# Nanobody variants against CobU: predicted binding, round by round

The target is the cobalamin biosynthesis protein CobU from Anoxybacillus, and the binder is a nanobody.

Target sequence: MHFVSGGAFQGKRKWVNAHYSFTHTPYSWYCAYENMFPLPHDETASVVVLEGIEHWIREYFFPYTDDEKEAIMSYIYAWERWEKEKKRTVIWIGCDISQGIVPIDSHERAWRDAVGWTYQQLARICSRVDYIWCGMNEQIK

Starting binder sequence: QVQLVETGGGLVQPGGSLRLSCTASGFTFTNSILTWYRQAPGKQRELVAVIVSSKNYTNYTDSVRGRFTISRDNTKNMVYLQMNSLKPEDTAVYYCNVLDDDSWGQGTQVTVSS

Predicted starting complex, target first:
Amino acid sequence: MHFVSGGAFQGKRKWVNAHYSFTHTPYSWYCAYENMFPLPHDETASVVVLEGIEHWIREYFFPYTDDEKEAIMSYIYAWERWEKEKKRTVIWIGCDISQGIVPIDSHERAWRDAVGWTYQQLARICSRVDYIWCGMNEQIK
Amino acid sequence: QVQLVETGGGLVQPGGSLRLSCTASGFTFTNSILTWYRQAPGKQRELVAVIVSSKNYTNYTDSVRGRFTISRDNTKNMVYLQMNSLKPEDTAVYYCNVLDDDSWGQGTQVTVSS
Repeated sequence: MHFVSGGAFQGKRKWVNAHYSFTHTPYSWYCAYENMFPLPHDETASVVVLEGIEHWIREYFFPYTDDEKEAIMSYIYAWERWEKEKKRTVIWIGCDISQGIVPIDSHERAWRDAVGWTYQQLARICSRVDYIWCGMNEQIK
Repeated sequence: QVQLVETGGGLVQPGGSLRLSCTASGFTFTNSILTWYRQAPGKQRELVAVIVSSKNYTNYTDSVRGRFTISRDNTKNMVYLQMNSLKPEDTAVYYCNVLDDDSWGQGTQVTVSS
């Protein structure tokens, strides 16, 4: 899998579109503003973009207990298995929300911690990791 | 080995109710994402409902929202689908599943006819 991170408005979506050139490949693009997190069993495309995992964590995987962390891991591994079964590609896009002042609200702090933990797992599991800054990539892995 | 056994299907009139049950084994139930799917004759299997972990966060396909309720009992390793206000369009074989497994049970037939 490929994990693409970076701050808000850094051009992550545009970079992924340019890097993969989807014009000749069946693909599905799931944005957390528009969609619930998709399930691998339902997917018929060969390329899947999962954009906004930090938002899905906030909406569907709280409170951030050990059970919810294991559910997030199960979800990531289900997409890894889907990718490995055939010639398929899974691309994760996650906003780096760790920048700036620590929130006063305990729920917002717990969310930032859960996202940070999840991104560490994605970076470990994914075969490629890129960080996007000002429309440019740095391949970290 | 993951094993899933669906029960509680049957014949019911439009507007009726059924409660489907699923017994699950071979995985850690309490931290699983659990689903109900259905397959009508000549159609692809479709997602009906999902329940996330022990906190009972749920979602539904639009056609069943407000009529169907997914739930779980972690002490019995069971997942349920309460189906109310049944319509002929709900006629299908219903399957439960766990997110990270490709194994499917035999399913349970639900038939809604006047």

Every structure and every outcome below is a prediction model's view of the interface, not a laboratory measurement.

## 1. p.Ile33Gly/p.Thr35Leu/p.Asn97Ile

Within the binder, the p.Ile33Gly/p.Thr35Leu/p.Asn97Ile change is predicted to decrease affinity for the target by a large margin. The parent here is the starting design. Its Ile33, in CDR1, rests against the target's Phe61. Thr35, also in CDR1, only grazes target Leu39, and Asn97 in CDR3 has no steady partner. With the three swaps in place, the model no longer settles any of these residues reliably. Glycine has no side chain to offer Phe61, which may be part of the loss, but the round doesn't separate the three. The parent stays.

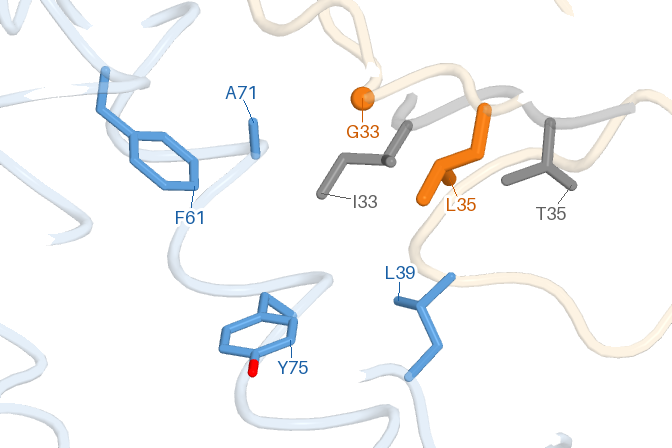
Close-up of p.Ile33Gly and p.Thr35Leu, with the old side chains in gray, the new ones in orange and target residues Leu39, Phe61, Ala71 and Tyr75 in blue. The close-ups each come from a single predicted structure, whose polar contacts are dashed; some don't hold up in repeat predictions, and the text doesn't count them.

## 2. p.Leu99Asn/p.Asp100Leu/p.Asp101Phe

After p.Leu99Asn/p.Asp100Leu/p.Asp101Phe, the predicted affinity for the target is about the same. All three swaps are in CDR3. In the parent, Leu99 lies against target Leu39, Tyr75 and Ala78, while Asp100 hydrogen-bonds to target Ser74 and, through its backbone, to Arg81. Now Asn99 takes up the bond to Ser74, and Leu100 covers Leu39 and Ala78 while keeping the backbone bond to Arg81. Phe101 merely comes near Arg81. Elsewhere, the binder's Ile33 loses Phe61 and its Tyr37 loses Asp42. The near-exchange of roles between positions 99 and 100 may explain the balance. The parent is unchanged.

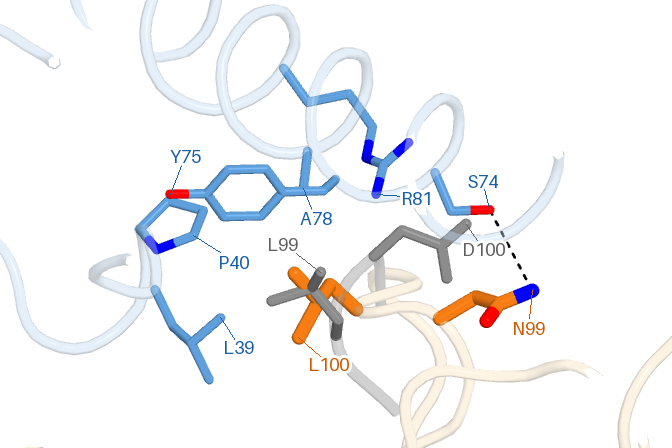
Close-up of p.Leu99Asn and p.Asp100Leu beside target residues Leu39, Pro40, Ser74, Tyr75, Ala78 and Arg81.

## 3. p.Tyr57Trp/p.Leu99Asn/p.Asp100Asn

Predicted binding verdict for p.Tyr57Trp/p.Leu99Asn/p.Asp100Asn in the binder: worsened. The parent's Tyr57, in CDR2, lies on target Phe62 and its side chain hydrogen-bonds to that residue's backbone. In CDR3, Leu99 supplies the greasy contact with Leu39, Tyr75 and Ala78, and Asp100 bonds to Ser74 and Arg81. None of the replacements is placed with confidence. Asn99 appeared in the previous round too, but there a leucine sat next door at 100; here both positions are polar, which may leave the target's hydrophobic patch uncovered. Trp57 could equally be at fault. The parent holds.

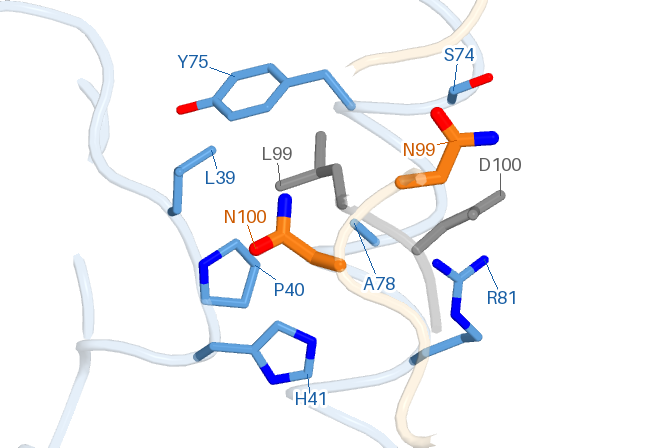
Close-up of p.Leu99Asn and p.Asp100Asn beside target residues Leu39, Pro40, His41, Ser74, Tyr75, Ala78 and Arg81.

## 4. p.Val52Ala/p.Tyr57Arg/p.Leu99Val

The variant p.Val52Ala/p.Tyr57Arg/p.Leu99Val is predicted to be strongly destabilizing for binding. Val52 and Tyr57 belong to CDR2, where the parent sets the valine against target Phe37 and Phe61 and the tyrosine against Phe62. Leu99 is the CDR3 residue facing Leu39, Tyr75 and Ala78. After the swaps, the model gives no dependable position for any of the three. Alanine is smaller than valine and should fill less space beside the two phenylalanines, a possible contributor that this round can't isolate. The parent remains the starting design.

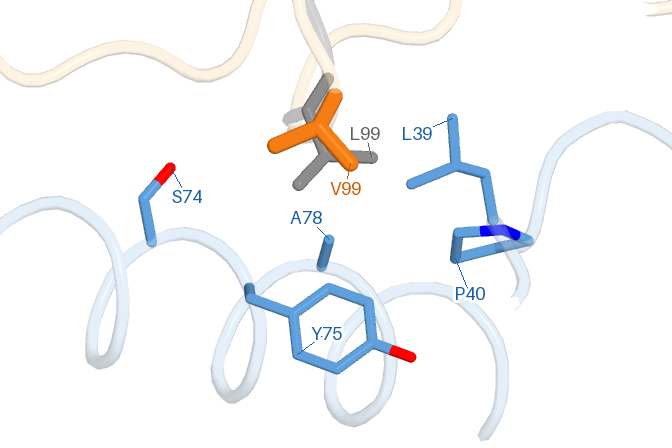
Close-up of p.Leu99Val beside target residues Leu39, Pro40, Ser74, Tyr75 and Ala78.

## 5. p.Asp100Ile/p.Asp101Tyr/p.Asp102Asn

Predicted affinity for p.Asp100Ile/p.Asp101Tyr/p.Asp102Asn: no real departure from the parent. The swaps replace three neighboring acids in CDR3. Ile100 gives up the bond to target Ser74 but keeps the backbone bond to Arg81. Tyr101, like the aspartate before it, makes only marginal contact, now with Arg81 alone. At 102, the parent's aspartate sits uncomfortably close to target Glu85, a like charge; Asn102 hydrogen-bonds to that glutamate instead. Relief of this repulsion may offset the bond lost at 100. The parent is kept.

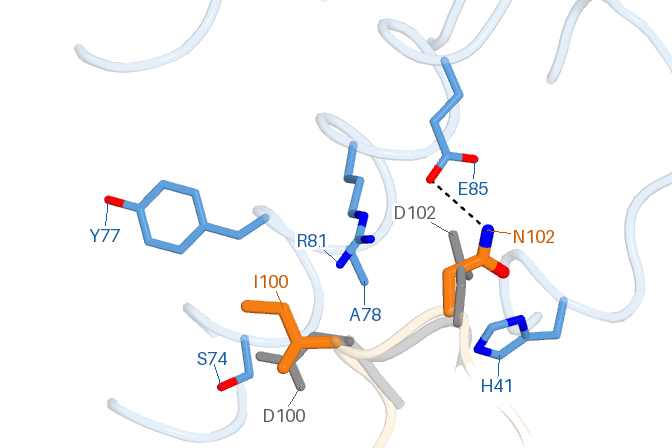
Close-up of p.Asp100Ile and p.Asp102Asn beside target residues His41, Ser74, Tyr77, Ala78, Arg81 and Glu85.

## 6. p.Ser53Asp

Within the binder, the p.Ser53Asp change is predicted to decrease affinity for the target sharply. Ser53, in CDR2, hydrogen-bonds to target Glu68 in the parent. Asp53 has no reliably modelled position. As the only swap, it carries the whole predicted effect: a negative charge placed near Glu68, with Asp67 next to it, is likely to be repelled. The parent stands.

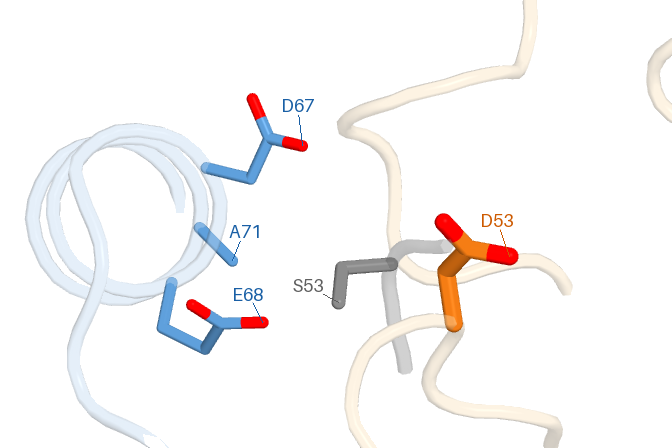
Close-up of p.Ser53Asp beside target residues Asp67, Glu68 and Ala71.

## 7. p.Asp102Thr

After p.Asp102Thr, the predicted affinity for the target is about the same. This CDR3 swap removes the aspartate that crowds target Glu85, and the neutral Thr102 makes only slight contact with target His41. Meanwhile the binder's Ser54, in CDR2, loses its hydrogen bond to target Asp67. Less charge repulsion on one side and a lost bond on the other may cancel out. The parent does not change.

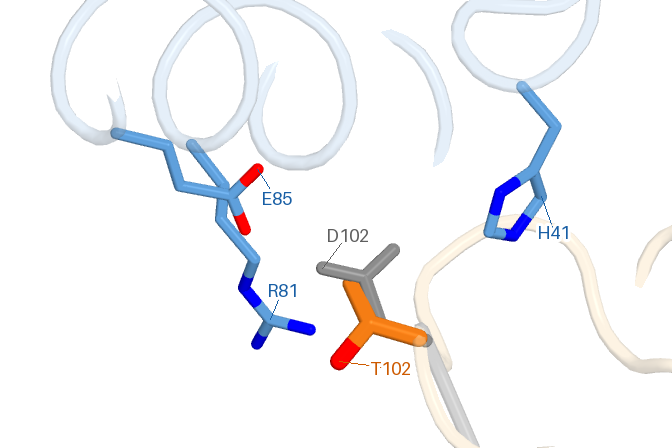
Close-up of p.Asp102Thr beside target residues His41, Arg81 and Glu85.

## 8. p.Ile33Ser/p.Val98Tyr/p.Asp102Tyr

Predicted binding verdict for p.Ile33Ser/p.Val98Tyr/p.Asp102Tyr in the binder: much worsened. Ile33 is the CDR1 residue resting on target Phe61; Val98, in CDR3, has no steady contact in the parent, and Asp102 lies near Glu85. The model can't place any of the new residues securely. Serine is small and polar, a poor stand-in for isoleucine against an aromatic ring, though two added tyrosines in CDR3 may matter as well. The parent is retained.

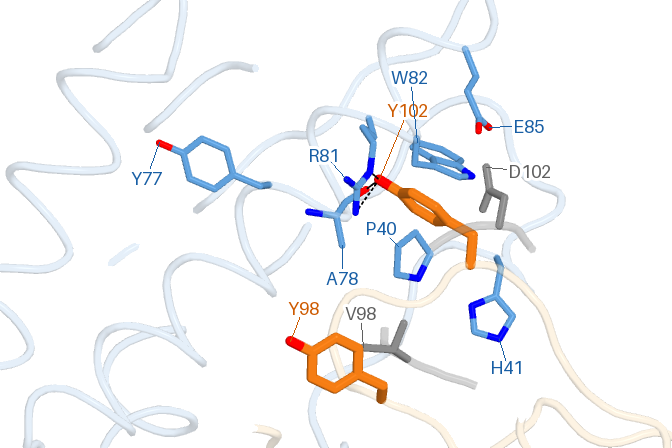
Close-up of p.Val98Tyr and p.Asp102Tyr beside target residues Pro40, His41, Tyr77, Ala78, Arg81, Trp82 and Glu85.

## 9. p.Lys55Ile/p.Leu99Met/p.Asp102Thr

The variant p.Lys55Ile/p.Leu99Met/p.Asp102Thr is predicted to be strongly destabilizing for binding. In the parent, Lys55 of CDR2 leans on target Pro63, and Leu99 of CDR3 covers Leu39, Tyr75 and Ala78. All three new residues lack a trustworthy placement. Thr102 alone was neutral in round 7, so suspicion falls on Ile55, Met99 or the combination; the contacts don't say which. The parent is still the starting design.

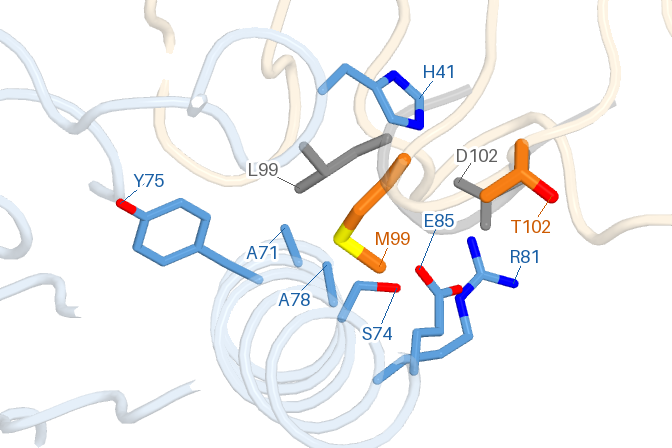
Close-up of p.Leu99Met and p.Asp102Thr, laid onto the earlier design's pose, beside target residues His41, Ala71, Ser74, Tyr75, Ala78, Arg81 and Glu85.

## 10. p.Lys55Asn/p.Leu99Val/p.Asp102Thr

Predicted affinity for p.Lys55Asn/p.Leu99Val/p.Asp102Thr: an improvement over the parent. Asn55 gives up the lysine's contact with target Pro63 and finds no steady partner. Val99 sits against Ser74 rather than Leu39, Tyr75 and Ala78, and Thr102 lies loosely near His41 and Glu85. The binder's Ile33 gains target Phe37, while Ser54 loses its bond to Asp67. These contacts don't explain the gain, and no single swap can claim it. All three carry forward as the new parent.

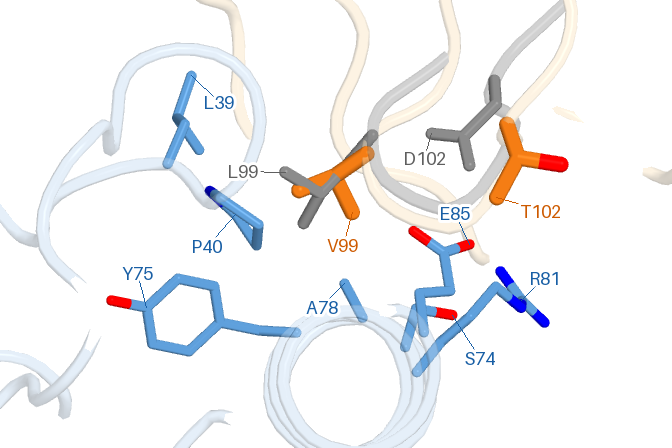
Close-up of p.Leu99Val and p.Asp102Thr beside target residues Leu39, Pro40, Ser74, Tyr75, Ala78, Arg81 and Glu85.

## 11. p.Ile33Leu

Within the binder, the p.Ile33Leu change is predicted to decrease affinity for the target. In the new parent, Ile33 nestles among target Phe37, Phe61 and Tyr75, and Leu33 meets the same three. Nearby, the binder's Val52 loses Phe37 while Ser54 gains contact with Asp67. Leucine is as greasy as isoleucine but branches differently, so a poorer fit is plausible, though the contacts hardly show it. The parent keeps Ile33.

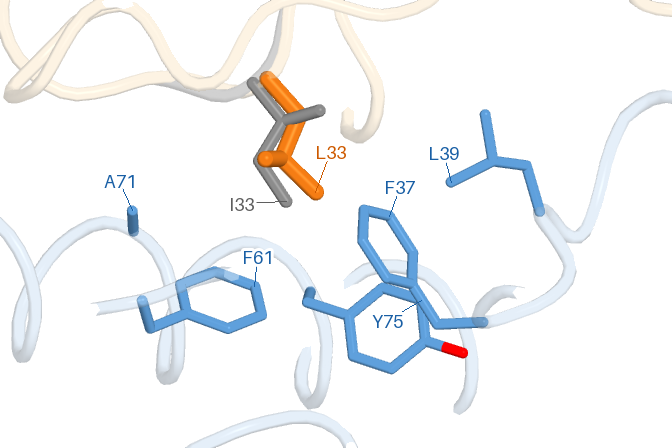
Close-up of p.Ile33Leu beside target residues Phe37, Leu39, Phe61, Ala71 and Tyr75.

## 12. p.Asp101Asn

After p.Asp101Asn, the predicted affinity for the target is much higher. In CDR3, residue 101 bonds to target His41 through its backbone, and that bond survives the swap. Around it, the binder's Ser54 gains contact with Asp67, Asn55 with Glu68 and Asn97 with His41, while Val52 loses Phe37. Asparagine is close to aspartate in size but uncharged, so the benefit may come from removing a negative charge facing an acid-rich surface. The effect belongs to this one swap, which joins the parent.

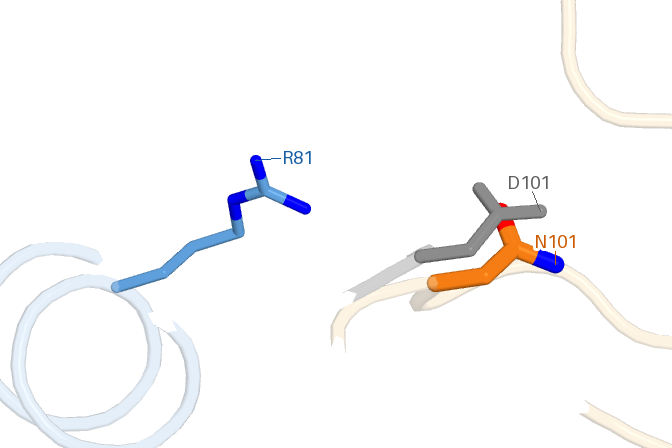
Close-up of p.Asp101Asn beside target residue Arg81.

## 13. p.Ser32Arg/p.Asn101Lys/p.Thr102Ala

Predicted binding verdict for p.Ser32Arg/p.Asn101Lys/p.Thr102Ala in the binder: worsened. Ser32, in CDR1, touches nothing steadily in the parent, and Arg32 only comes near target Ser74. Lys101 keeps the backbone bond to His41, and Ala102 stays at the margin by His41 and Glu85. The binder's Asn31 gains bonds to Asp67 and Glu70 but loses its backbone pairing with target Ala71, which Ile33 also leaves. The contacts are mixed and don't settle the cause. The parent keeps Asn101.

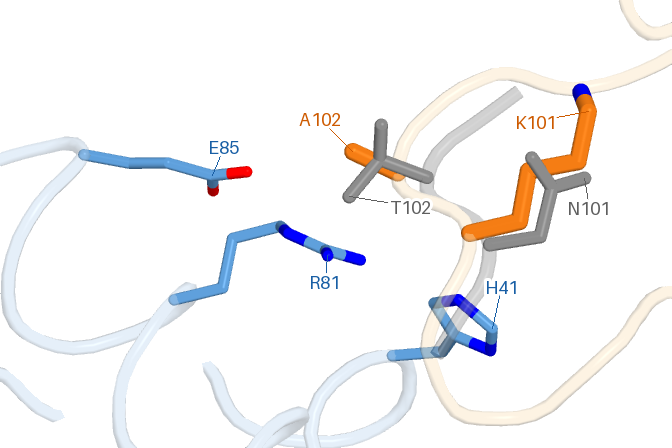
Close-up of p.Asn101Lys and p.Thr102Ala beside target residues His41, Arg81 and Glu85.

## 14. p.Asn97Asp/p.Val98Glu/p.Asp100Asn

The variant p.Asn97Asp/p.Val98Glu/p.Asp100Asn is predicted to be destabilizing for binding. Asp97 adds a hydrogen bond to target His41, and Asn100 bonds to Ser74 and to the backbone of Ala78. Against that, Glu98 loses the backbone bond to His41 that Val98 makes, and position 100 loses its backbone bond to Arg81. Ile33 also drops Ala71. Two new acids for one removed leaves CDR3 more negative opposite an acidic target face, a likely handicap. The parent stays put.

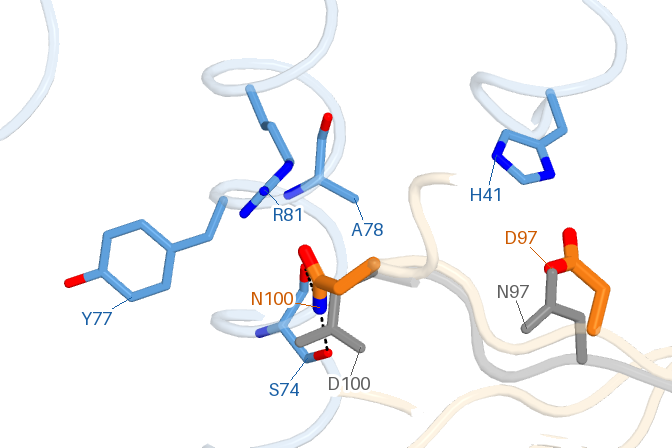
Close-up of p.Asn97Asp and p.Asp100Asn beside target residues His41, Ser74, Tyr77, Ala78 and Arg81.

## 15. p.Ser32Gly/p.Thr35Glu/p.Val98Leu

Predicted affinity for p.Ser32Gly/p.Thr35Glu/p.Val98Leu: no real departure from the parent. Gly32, like the serine, has no steady contact. Glu35 is busier than the threonine, lying against target Leu39 and hydrogen-bonding to His41. Leu98, however, loses Val98's backbone bond to that same histidine. One bond to His41 may simply stand in for the other. The parent is unchanged.

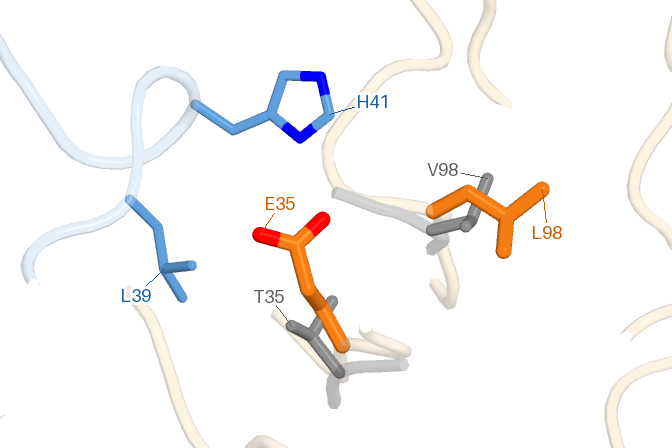
Close-up of p.Thr35Glu and p.Val98Leu beside target residues Leu39 and His41.

## 16. p.Thr30His/p.Val98Thr/p.Val99Thr

Within the binder, the p.Thr30His/p.Val98Thr/p.Val99Thr change is predicted to decrease affinity for the target by a large margin. His30, in CDR1, hovers near Asp67 much as the threonine does. Both CDR3 threonines keep their backbone bonds to His41, but Thr99 holds only Leu39 where Val99 also covers Ser74 and Tyr75. Ile33 loses Ala71 and Asn97 loses His41; a new salt bridge from the binder's Asp100 to Arg81 doesn't compensate. Threonine is about valine's size but more polar, so it may suit this greasy spot less well. The parent is kept.

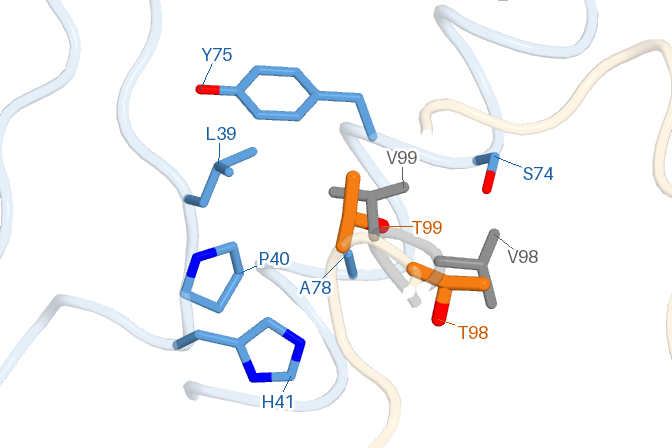
Close-up of p.Val98Thr and p.Val99Thr beside target residues Leu39, Pro40, His41, Ser74, Tyr75 and Ala78.

## 17. p.Asn31Ala/p.Val52Ile/p.Tyr57Thr

After p.Asn31Ala/p.Val52Ile/p.Tyr57Thr, the predicted affinity for the target is higher. Ala31, in CDR1, still lies by target Asp67 and Glu70 but loses the backbone pairing with Ala71. In CDR2, Ile52 reaches Tyr60 as well as Phe61, and Thr57 keeps Tyr60 while giving up Glu59. The binder's Thr28 gains Glu70, and Tyr37 gains a bond to His41. Isoleucine's extra bulk against two aromatic rings may help, though the three swaps aren't separated. All three join the parent.

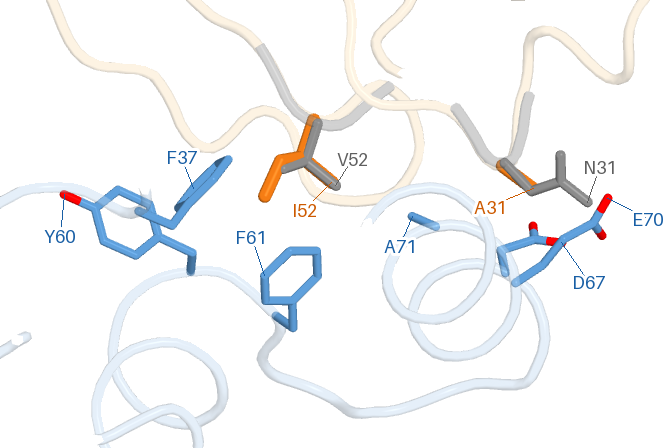
Close-up of p.Asn31Ala and p.Val52Ile beside target residues Phe37, Tyr60, Phe61, Asp67, Glu70 and Ala71.

## The best design

The last parent is the overall best, predicted to bind far better than the start. It carries p.Asn31Ala/p.Val52Ile/p.Lys55Asn/p.Tyr57Thr/p.Leu99Val/p.Asp101Asn/p.Asp102Thr.

Final binder sequence: QVQLVETGGGLVQPGGSLRLSCTASGFTFTASILTWYRQAPGKQRELVAVIISSNNTTNYTDSVRGRFTISRDNTKNMVYLQMNSLKPEDTAVYYCNVVDNTSWGQGTQVTVSS

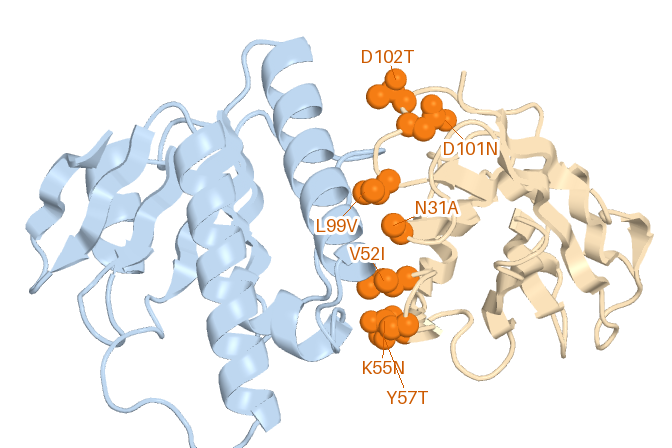
The whole final complex, with the target in pale blue, the binder in pale orange and the side chains that differ from the start as orange spheres.

## What this target wants from a binder

The predictions favor a greasy, branched side chain at binder position 33, set among target Phe37, Phe61, Ala71 and Tyr75. Isoleucine does best there: leucine alone is worse, and glycine and serine appear only in strongly losing combinations. Position 52 seems to want similar bulk against Tyr60 and Phe61, with isoleucine in a winning set and alanine in a losing one.

In CDR3, valine at 99 serves the final design against Leu39, Ser74 and Tyr75, but it also appears in a losing set, so its value depends on context. Backbone bonds from 98, 99 and 101 to His41, and from 100 to Arg81, help frame the loop.

Charge is the clearest lesson. The target's face is rich in acids, including Asp67, Glu68, Glu70 and Glu85. The predictions favor a small, uncharged residue at 53, where aspartate alone is very costly, and asparagine over aspartate at 101, where the swap alone brings a large gain. Removing the acid at 102 is neutral by itself. An added acid isn't always harmful: glutamate at 35, bonded to His41, sits in a neutral set.

Asparagine at 55 and threonine at 57 belong to winning sets, but their own shares remain unknown. In the final model, Asn55 bonds to the backbone of Tyr60 and Phe62. The framework contacts, including Arg45 with Asp42 and Trp104 with His41, were never varied, so their importance is untested.